Q: Which surface of the target does the binder cover?

A: The target is thioredoxin from a candidate division WOR-3 bacterium, and the site is a helix, its flanking loops and nearby strands. Every structure and outcome here is computed; none is measured.

Q: The target sequence is: MILYLFGNQNCDICKKILEKLRYYKENFNKDIEIIYFDTETPDGMAEACFYDVWDIPQVILMKDGKIIKRWQKTAPTFEELNQLWKS

The starting antibody Fv, numbered sequentially along each chain, is: VH: EVQLLESGGGLVQPGGSLRLSCAASGISFSDIGWTYWVRQAPGKGLEWIGSIVTGSKSFTYYADSAKGRFTISRDNSKNTLYLQMNSLRAEDTAVYYCARLLSEGGERGELWGQGTLVTVSS VL: DIQMTQSPSSLSASVGDRVTITCQASESINPNRLAWYQQKPGKAPKLLIYRADNLESGVPSRFSGSGSGTDFTLTISSLQPEDFATYYCQQSGSSSPVRLTFGGGTKVEIK

Predicted structure:
Amino acid sequence: MILYLFGNQNCDICKKILEKLRYYKENFNKDIEIIYFDTETPDGMAEACFYDVWDIPQVILMKDGKIIKRWQKTAPTFEELNQLWKS
Amino acid sequence: EVQLLESGGGLVQPGGSLRLSCAASGISFSDIGWTYWVRQAPGKGLEWIGSIVTGSKSFTYYADSAKGRFTISRDNSKNTLYLQMNSLRAEDTAVYYCARLLSEGGERGELWGQGTLVTVSS
Amino acid sequence: DIQMTQSPSSLSASVGDRVTITCQASESINPNRLAWYQQKPGKAPKLLIYRADNLESGVPSRFSGSGSGTDFTLTISSLQPEDFATYYCQQSGSSSPVRLTFGGGTKVEIK
């Protein structure tokens, strides 16, 4: 499973969410992958369009190439991540 | 009603230039979105030419066949996108479409214009 | 660049037949970036299926998509007269920068 985070360097909430997801990975699930898309870059903005991300921050949980769940302007809780990981 | 209308096609000699227009109604090109140009040579398949993507910044992307010769631009006051085509060649002869990705609440759709024909011939 | 190879390039089938069109990518692609289009003569392409297997709104349920990796399939379960068209697969954004690639097309003739 992969976590996508869409954000940019001018977004304080985006930075806090990234820190929270990295903390989760380091302390609760090292097998989860986190990919950050900077929407102030050509590639990051293109990815945002393909995943219908028109406002940041947004977190998307991906499994086997499919969107499982989205969180807009908030992070998933560690409890949510643990439950979705076991499914 | 939401639509795109391409215009500006016609006959041009090799080495010439044309500017195509993609005028929108019912949607705004000043809004966040993804719009792209696709061409189709007579009897041939579809070929992506380039895109413009808008957010807090705007970004343009080009196919190798268009890079250095074609430029996508936007005029928000006219709600119109442009494809400036320079150094035209016979292989640029095609119907040119503009297309807009529509996305609302996770549902995806696309809006296409009817196309405009460009003929590059001596 | 990712190449998309469609098979067959053309086919003839009767009303009511099951039709299968395949699209093969030159390397593994994300199914979320695979789409299918229908184009009738003199018309713009129409999106049928996005993200490999999601039907666009208003598309009849006889159309379906499947696949992963390099191999993708469009199926028409019971061919209708209005399904006479050329069908294209398309991939997007598998390489950076974002590049769109269409397959060569499959012309479906009804007889």

Does N to Q at light position 30 make it less effective at binding?

A: No, it is predicted to be about equally effective. This CDR-L1 replacement lengthens an amide side chain, but neither version docks convincingly. The start remains the incumbent, the design each step builds on.

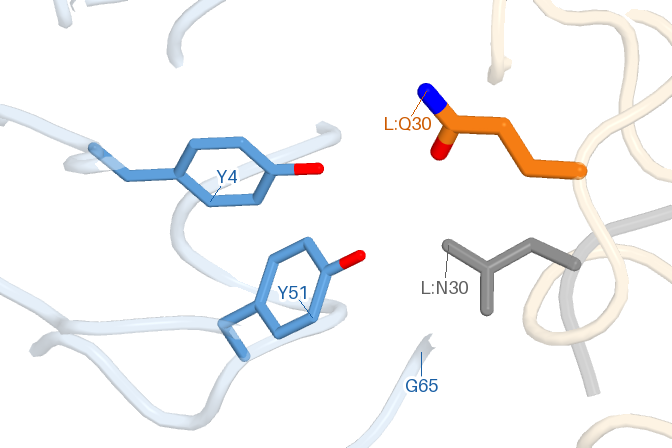
Light N to Q at position 30, old side chain gray and new orange, with target Y4, Y51 and G65 in blue. These views use one predicted model apiece and draw its polar contacts as dashes; the text follows the consensus of the predictions, so the two can differ.

Q: Does G to N at heavy position 55 lose affinity?

A: No, predicted affinity is preserved. The new CDR-H2 asparagine rests against target M45, whereas glycine has no reliable placement, but that is not enough to displace the incumbent.

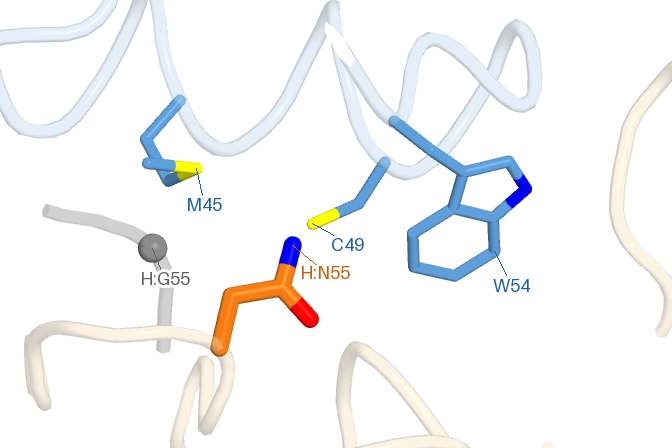
Heavy G to N at position 55, with target M45, C49 and W54.

Q: Is binding better or worse with T to I at heavy position 54 plus R to W at heavy position 108?

A: Worse; modelled binding drops. Both replacements, in CDR-H2 and CDR-H3 respectively, add hydrophobicity, but no trustworthy pose explains the loss.

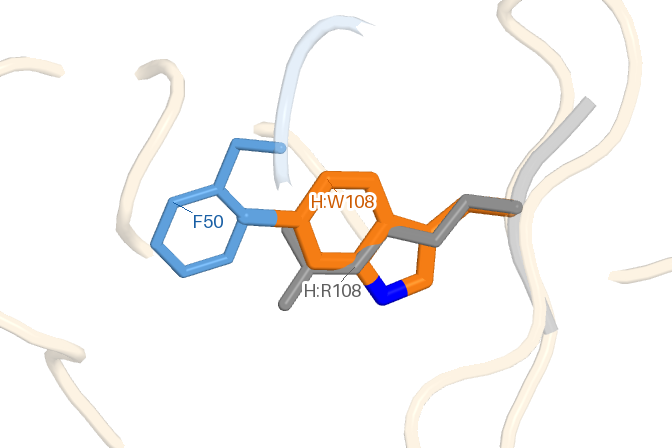
Heavy R to W at position 108, with target F50 and the old binder overlaid on the new pose.

Q: What is expected of R to W at heavy position 108 alone?

A: Probably diminished binding. Trading the flexible cation for an aromatic ring is unfavorable by itself, though the contacts remain uncertain. The isoleucine's own effect stays unknown.

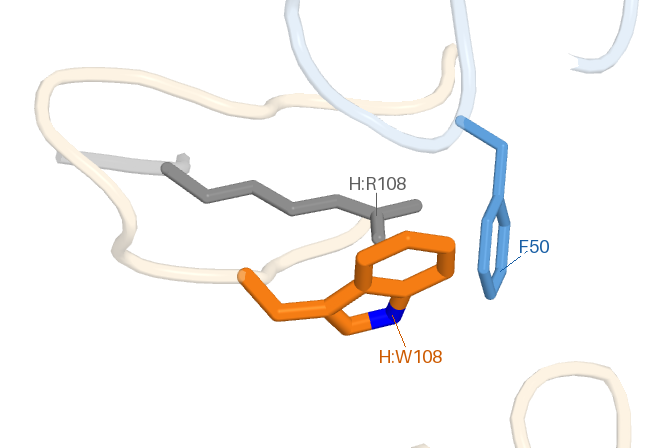
Heavy R to W at position 108, with target F50.

Q: Does F to T at heavy position 59 make a better or worse binder?

A: A worse one, by prediction. CDR-H2 may miss the ring's broad packing surface, but neither version is placed well enough to tell.

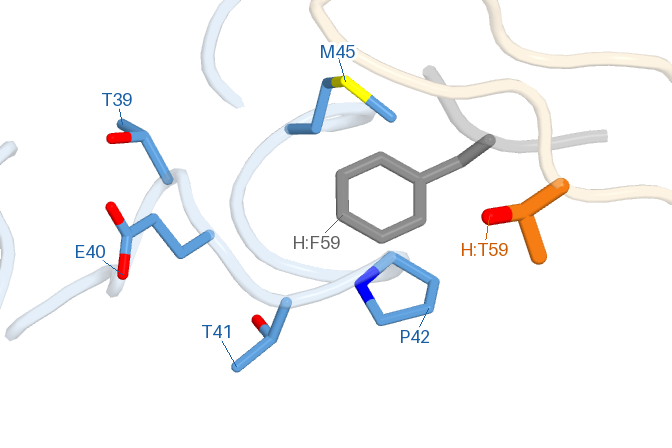
Heavy F to T at position 59, with target T39 through P42 and M45.

Q: Does R to M at heavy position 108 raise, lower or preserve binding?

A: It lowers predicted binding, again without a dependable pose. Since methionine and tryptophan both fall short, arginine's charge or polar tip may matter.

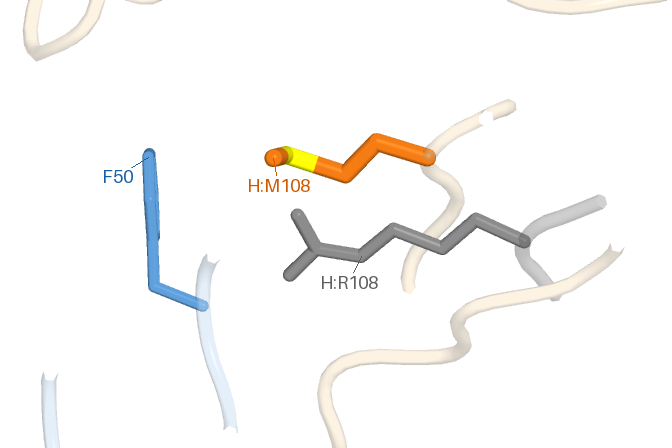
Heavy R to M at position 108, with target F50.

Q: Does L to W at heavy position 101, with N to R at light position 32, render the binder less effective?

A: Yes, less effective in the model. CDR-H3 gains bulk and CDR-L1 a positive charge, but with the docking unresolved and the replacements paired, neither can be blamed. The start is still the incumbent.

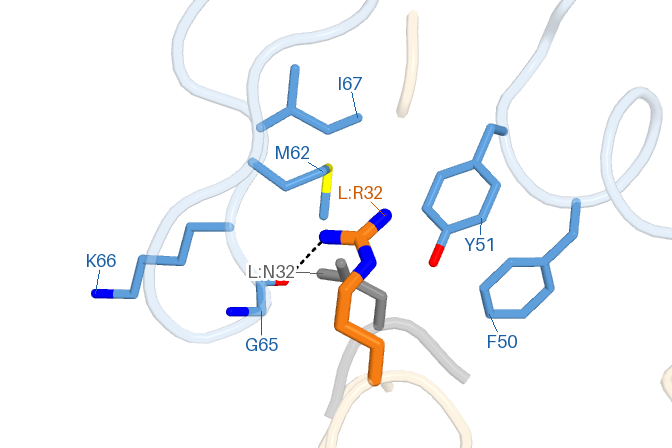
Light N to R at position 32, with target residues including Y51, G65 and K66.

Q: Is affinity lost with W to L at heavy position 34 plus S to P at heavy position 103?

A: No, predicted affinity rises, and both carry forward. A credible pose emerges, with L34 in CDR-H1 against target C49 and P103 in CDR-H3 against target W54. The smaller leucine may fit the helix better, and proline may stiffen its loop, but their contributions cannot be separated.

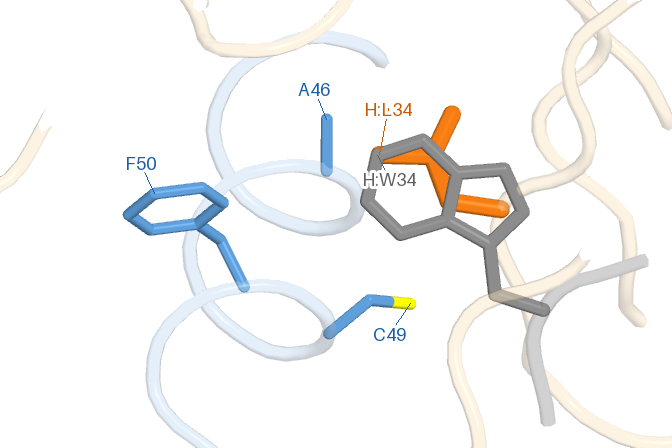
Heavy W to L at position 34, with target A46, C49 and F50.

Q: Does the variant with G to S at heavy position 33 bind better or worse than the incumbent?

A: Neither; computed binding is about the same. Either small CDR-H1 residue only grazes target C49, so the hydroxyl seems to add little. Glycine stays.

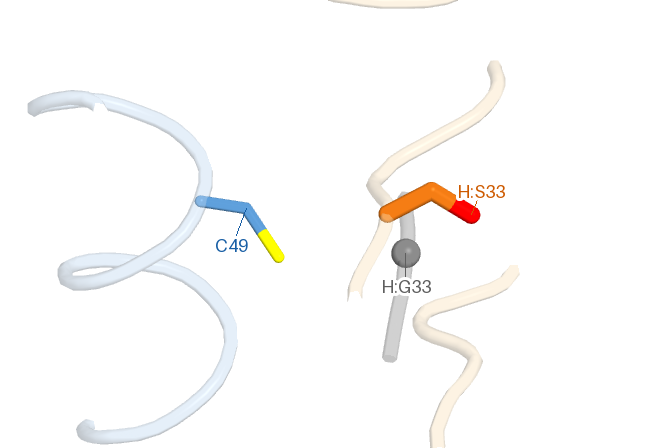
Heavy G to S at position 33, with target C49.

Q: What is the expected outcome of S to Y at light position 92?

A: Probably improved binding, and this becomes the incumbent. Serine in CDR-L3 scarcely reaches target F50, while tyrosine lies against it. Pairing the aromatic rings plausibly outweighs the packing lost between light S96 and target D43.

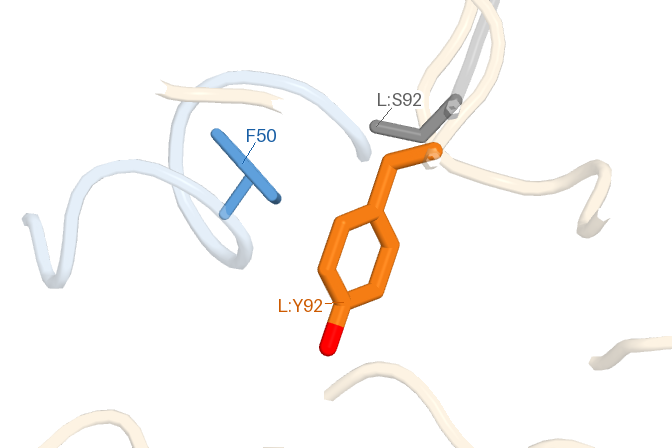
Light S to Y at position 92, with target F50.

Q: Does Y to D at light position 92 give a better or worse binder?

A: A far worse binder is predicted. The well-defined pose with tyrosine against target F50 gives way to an uncertain one. A short, charged carboxylate is presumably a poor partner for that nonpolar ring.

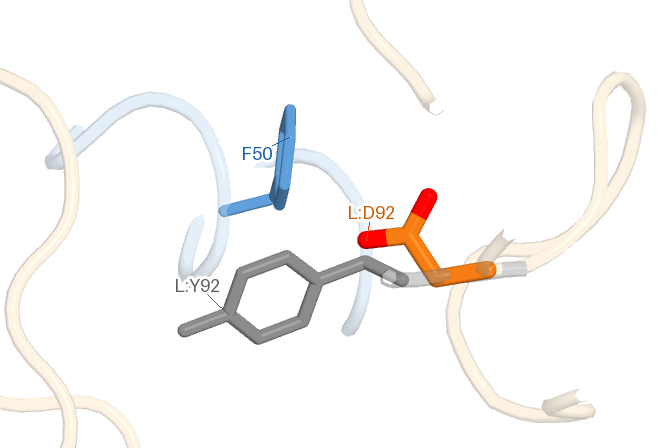
Light Y to D at position 92, with target F50.

Q: Does Y to M there raise, lower or preserve binding?

A: It lowers modelled binding sharply. Methionine still meets target F50, but heavy L101 loses its packing on that ring. Hydrophobicity alone seems insufficient; tyrosine's flat shape may help organize the neighboring contacts, and it stays.

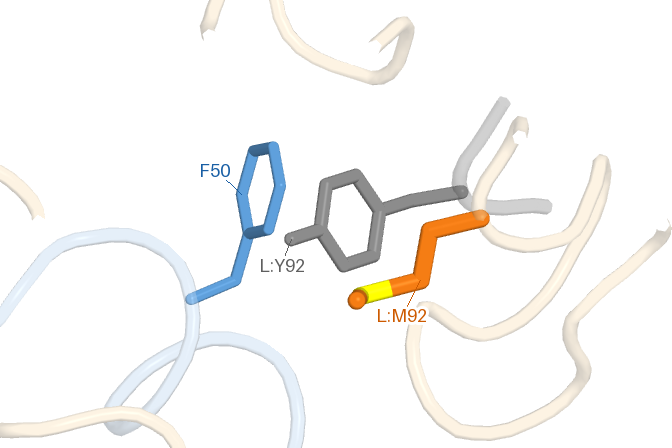
Light Y to M at position 92, with target F50.

Q: Does S to T at light position 96 make the binder less effective?

A: Yes, by prediction. This CDR-L3 serine skims target D43, A46 and E47, while threonine packs against D43 and hydrogen-bonds to it. Those added contacts do not explain the decline. Serine is retained.

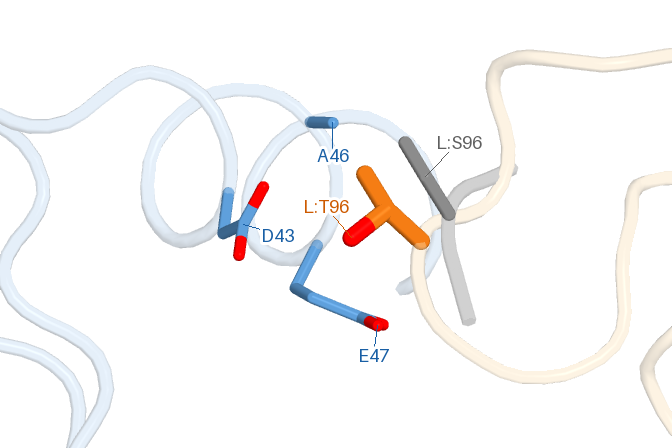
Light S to T at position 96, with target D43, A46 and E47.

Q: Does I to K at heavy position 32 lose affinity?

A: No, it gains predicted affinity and joins the incumbent. Isoleucine in CDR-H1 brushes target M45, C49 and W54; lysine just as lightly touches target C49, V53 and W54. The contacts offer little explanation, though a cation may suit this acidic neighborhood.

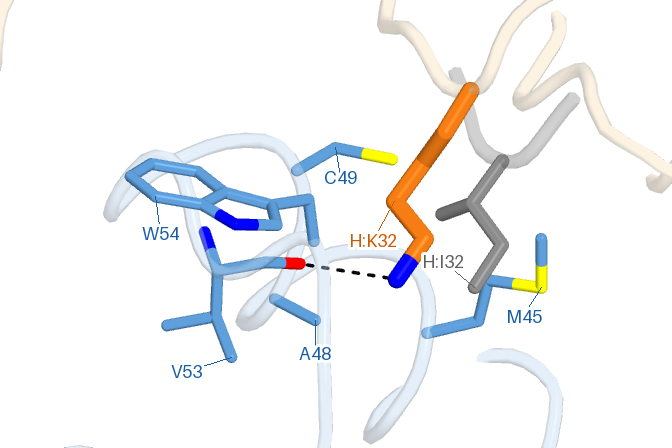
Heavy I to K at position 32, with target M45, A48, C49, V53 and W54.

Q: Is binding better or worse with V to N at heavy position 53?

A: Far worse; computed binding drops steeply. Like valine, asparagine in CDR-H2 sits against target M45 and A46, and it adds a hydrogen bond to the backbone of target P42. Burying an amide on this nonpolar patch probably costs more than the bond repays. Valine stays.

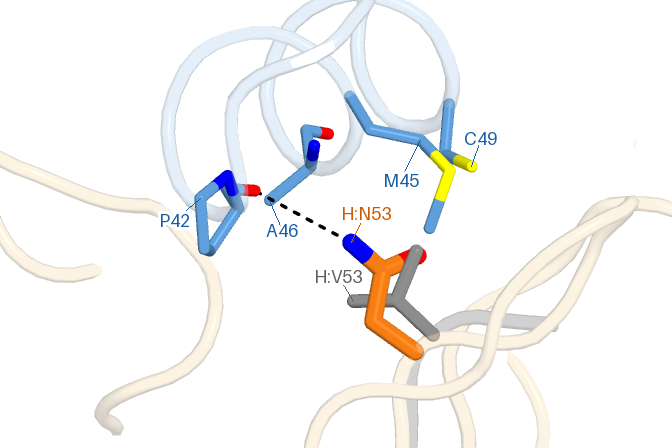
Heavy V to N at position 53, with target P42, M45, A46 and C49.

Q: What is expected of G to I at heavy position 55?

A: Probably improved binding, and the replacement is kept. Glycine hardly reaches target M45, whereas isoleucine covers target E40, T41, P42 and M45. Heavy K32 gains a salt bridge to target E40, heavy L34 gains packing on target A46, and heavy V53 trades target A46 for P42. A branched hydrophobe may fill this spot better than asparagine, although that earlier replacement sits in a different background.

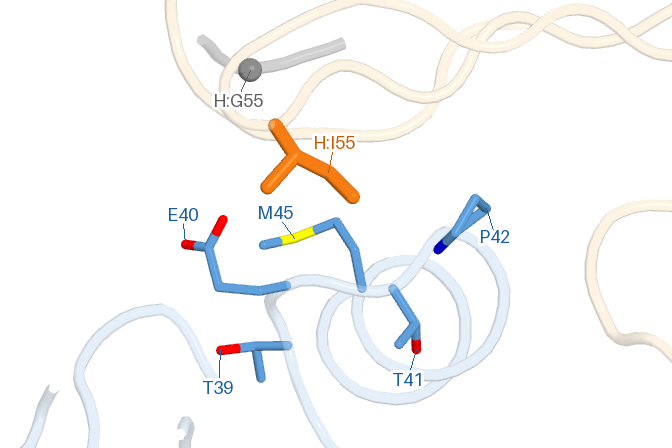
Heavy G to I at position 55, with target T39 through P42 and M45, and the old binder overlaid on the new pose.

Q: Which design is best overall?

A: This incumbent, carrying heavy K32, L34, I55 and P103 and light Y92. It is predicted to bind far better than the start, with a confidently modelled interface.

Its sequence is: VH: EVQLLESGGGLVQPGGSLRLSCAASGISFSDKGLTYWVRQAPGKGLEWIGSIVTISKSFTYYADSAKGRFTISRDNSKNTLYLQMNSLRAEDTAVYYCARLLPEGGERGELWGQGTLVTVSS VL: DIQMTQSPSSLSASVGDRVTITCQASESINPNRLAWYQQKPGKAPKLLIYRADNLESGVPSRFSGSGSGTDFTLTISSLQPEDFATYYCQQYGSSSPVRLTFGGGTKVEIK

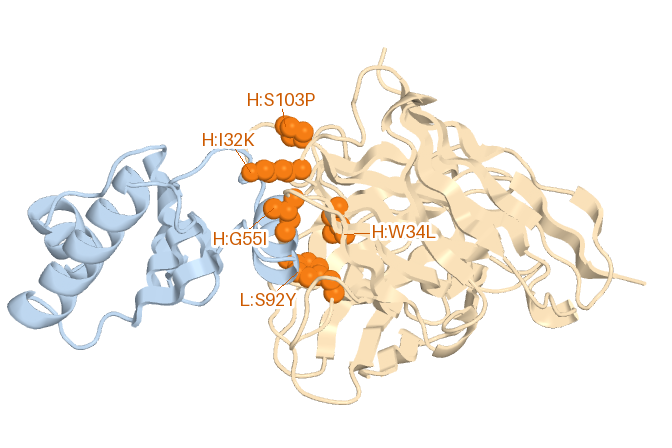
The final complex, target pale blue and binder pale orange, with side chains that differ from the start as orange spheres.

Q: What does this target want from a binder?

A: The predictions favor nonpolar cover along the helix: heavy V53 and I55 over target P42 and M45, heavy F59 and Y61 against P42, and heavy L34 and L101 over target C49 and F50. At light position 92, they favor an aromatic partner for F50, a ring that heavy R108 and light P97 also contact. Heavy P103 packs against target W54.

Around that core, they favor complementary charges: heavy K32 with target E40, light R33 with target E47, and light D53 with target K66. Heavy E104, G105 and G106 add backbone hydrogen bonds to target D52.

They disfavor asparagine at heavy 53, threonine at heavy 59 or light 96, tryptophan or methionine at heavy 108, and aspartate or methionine at light 92. An extra modelled hydrogen bond is not, by itself, a reason to keep a replacement.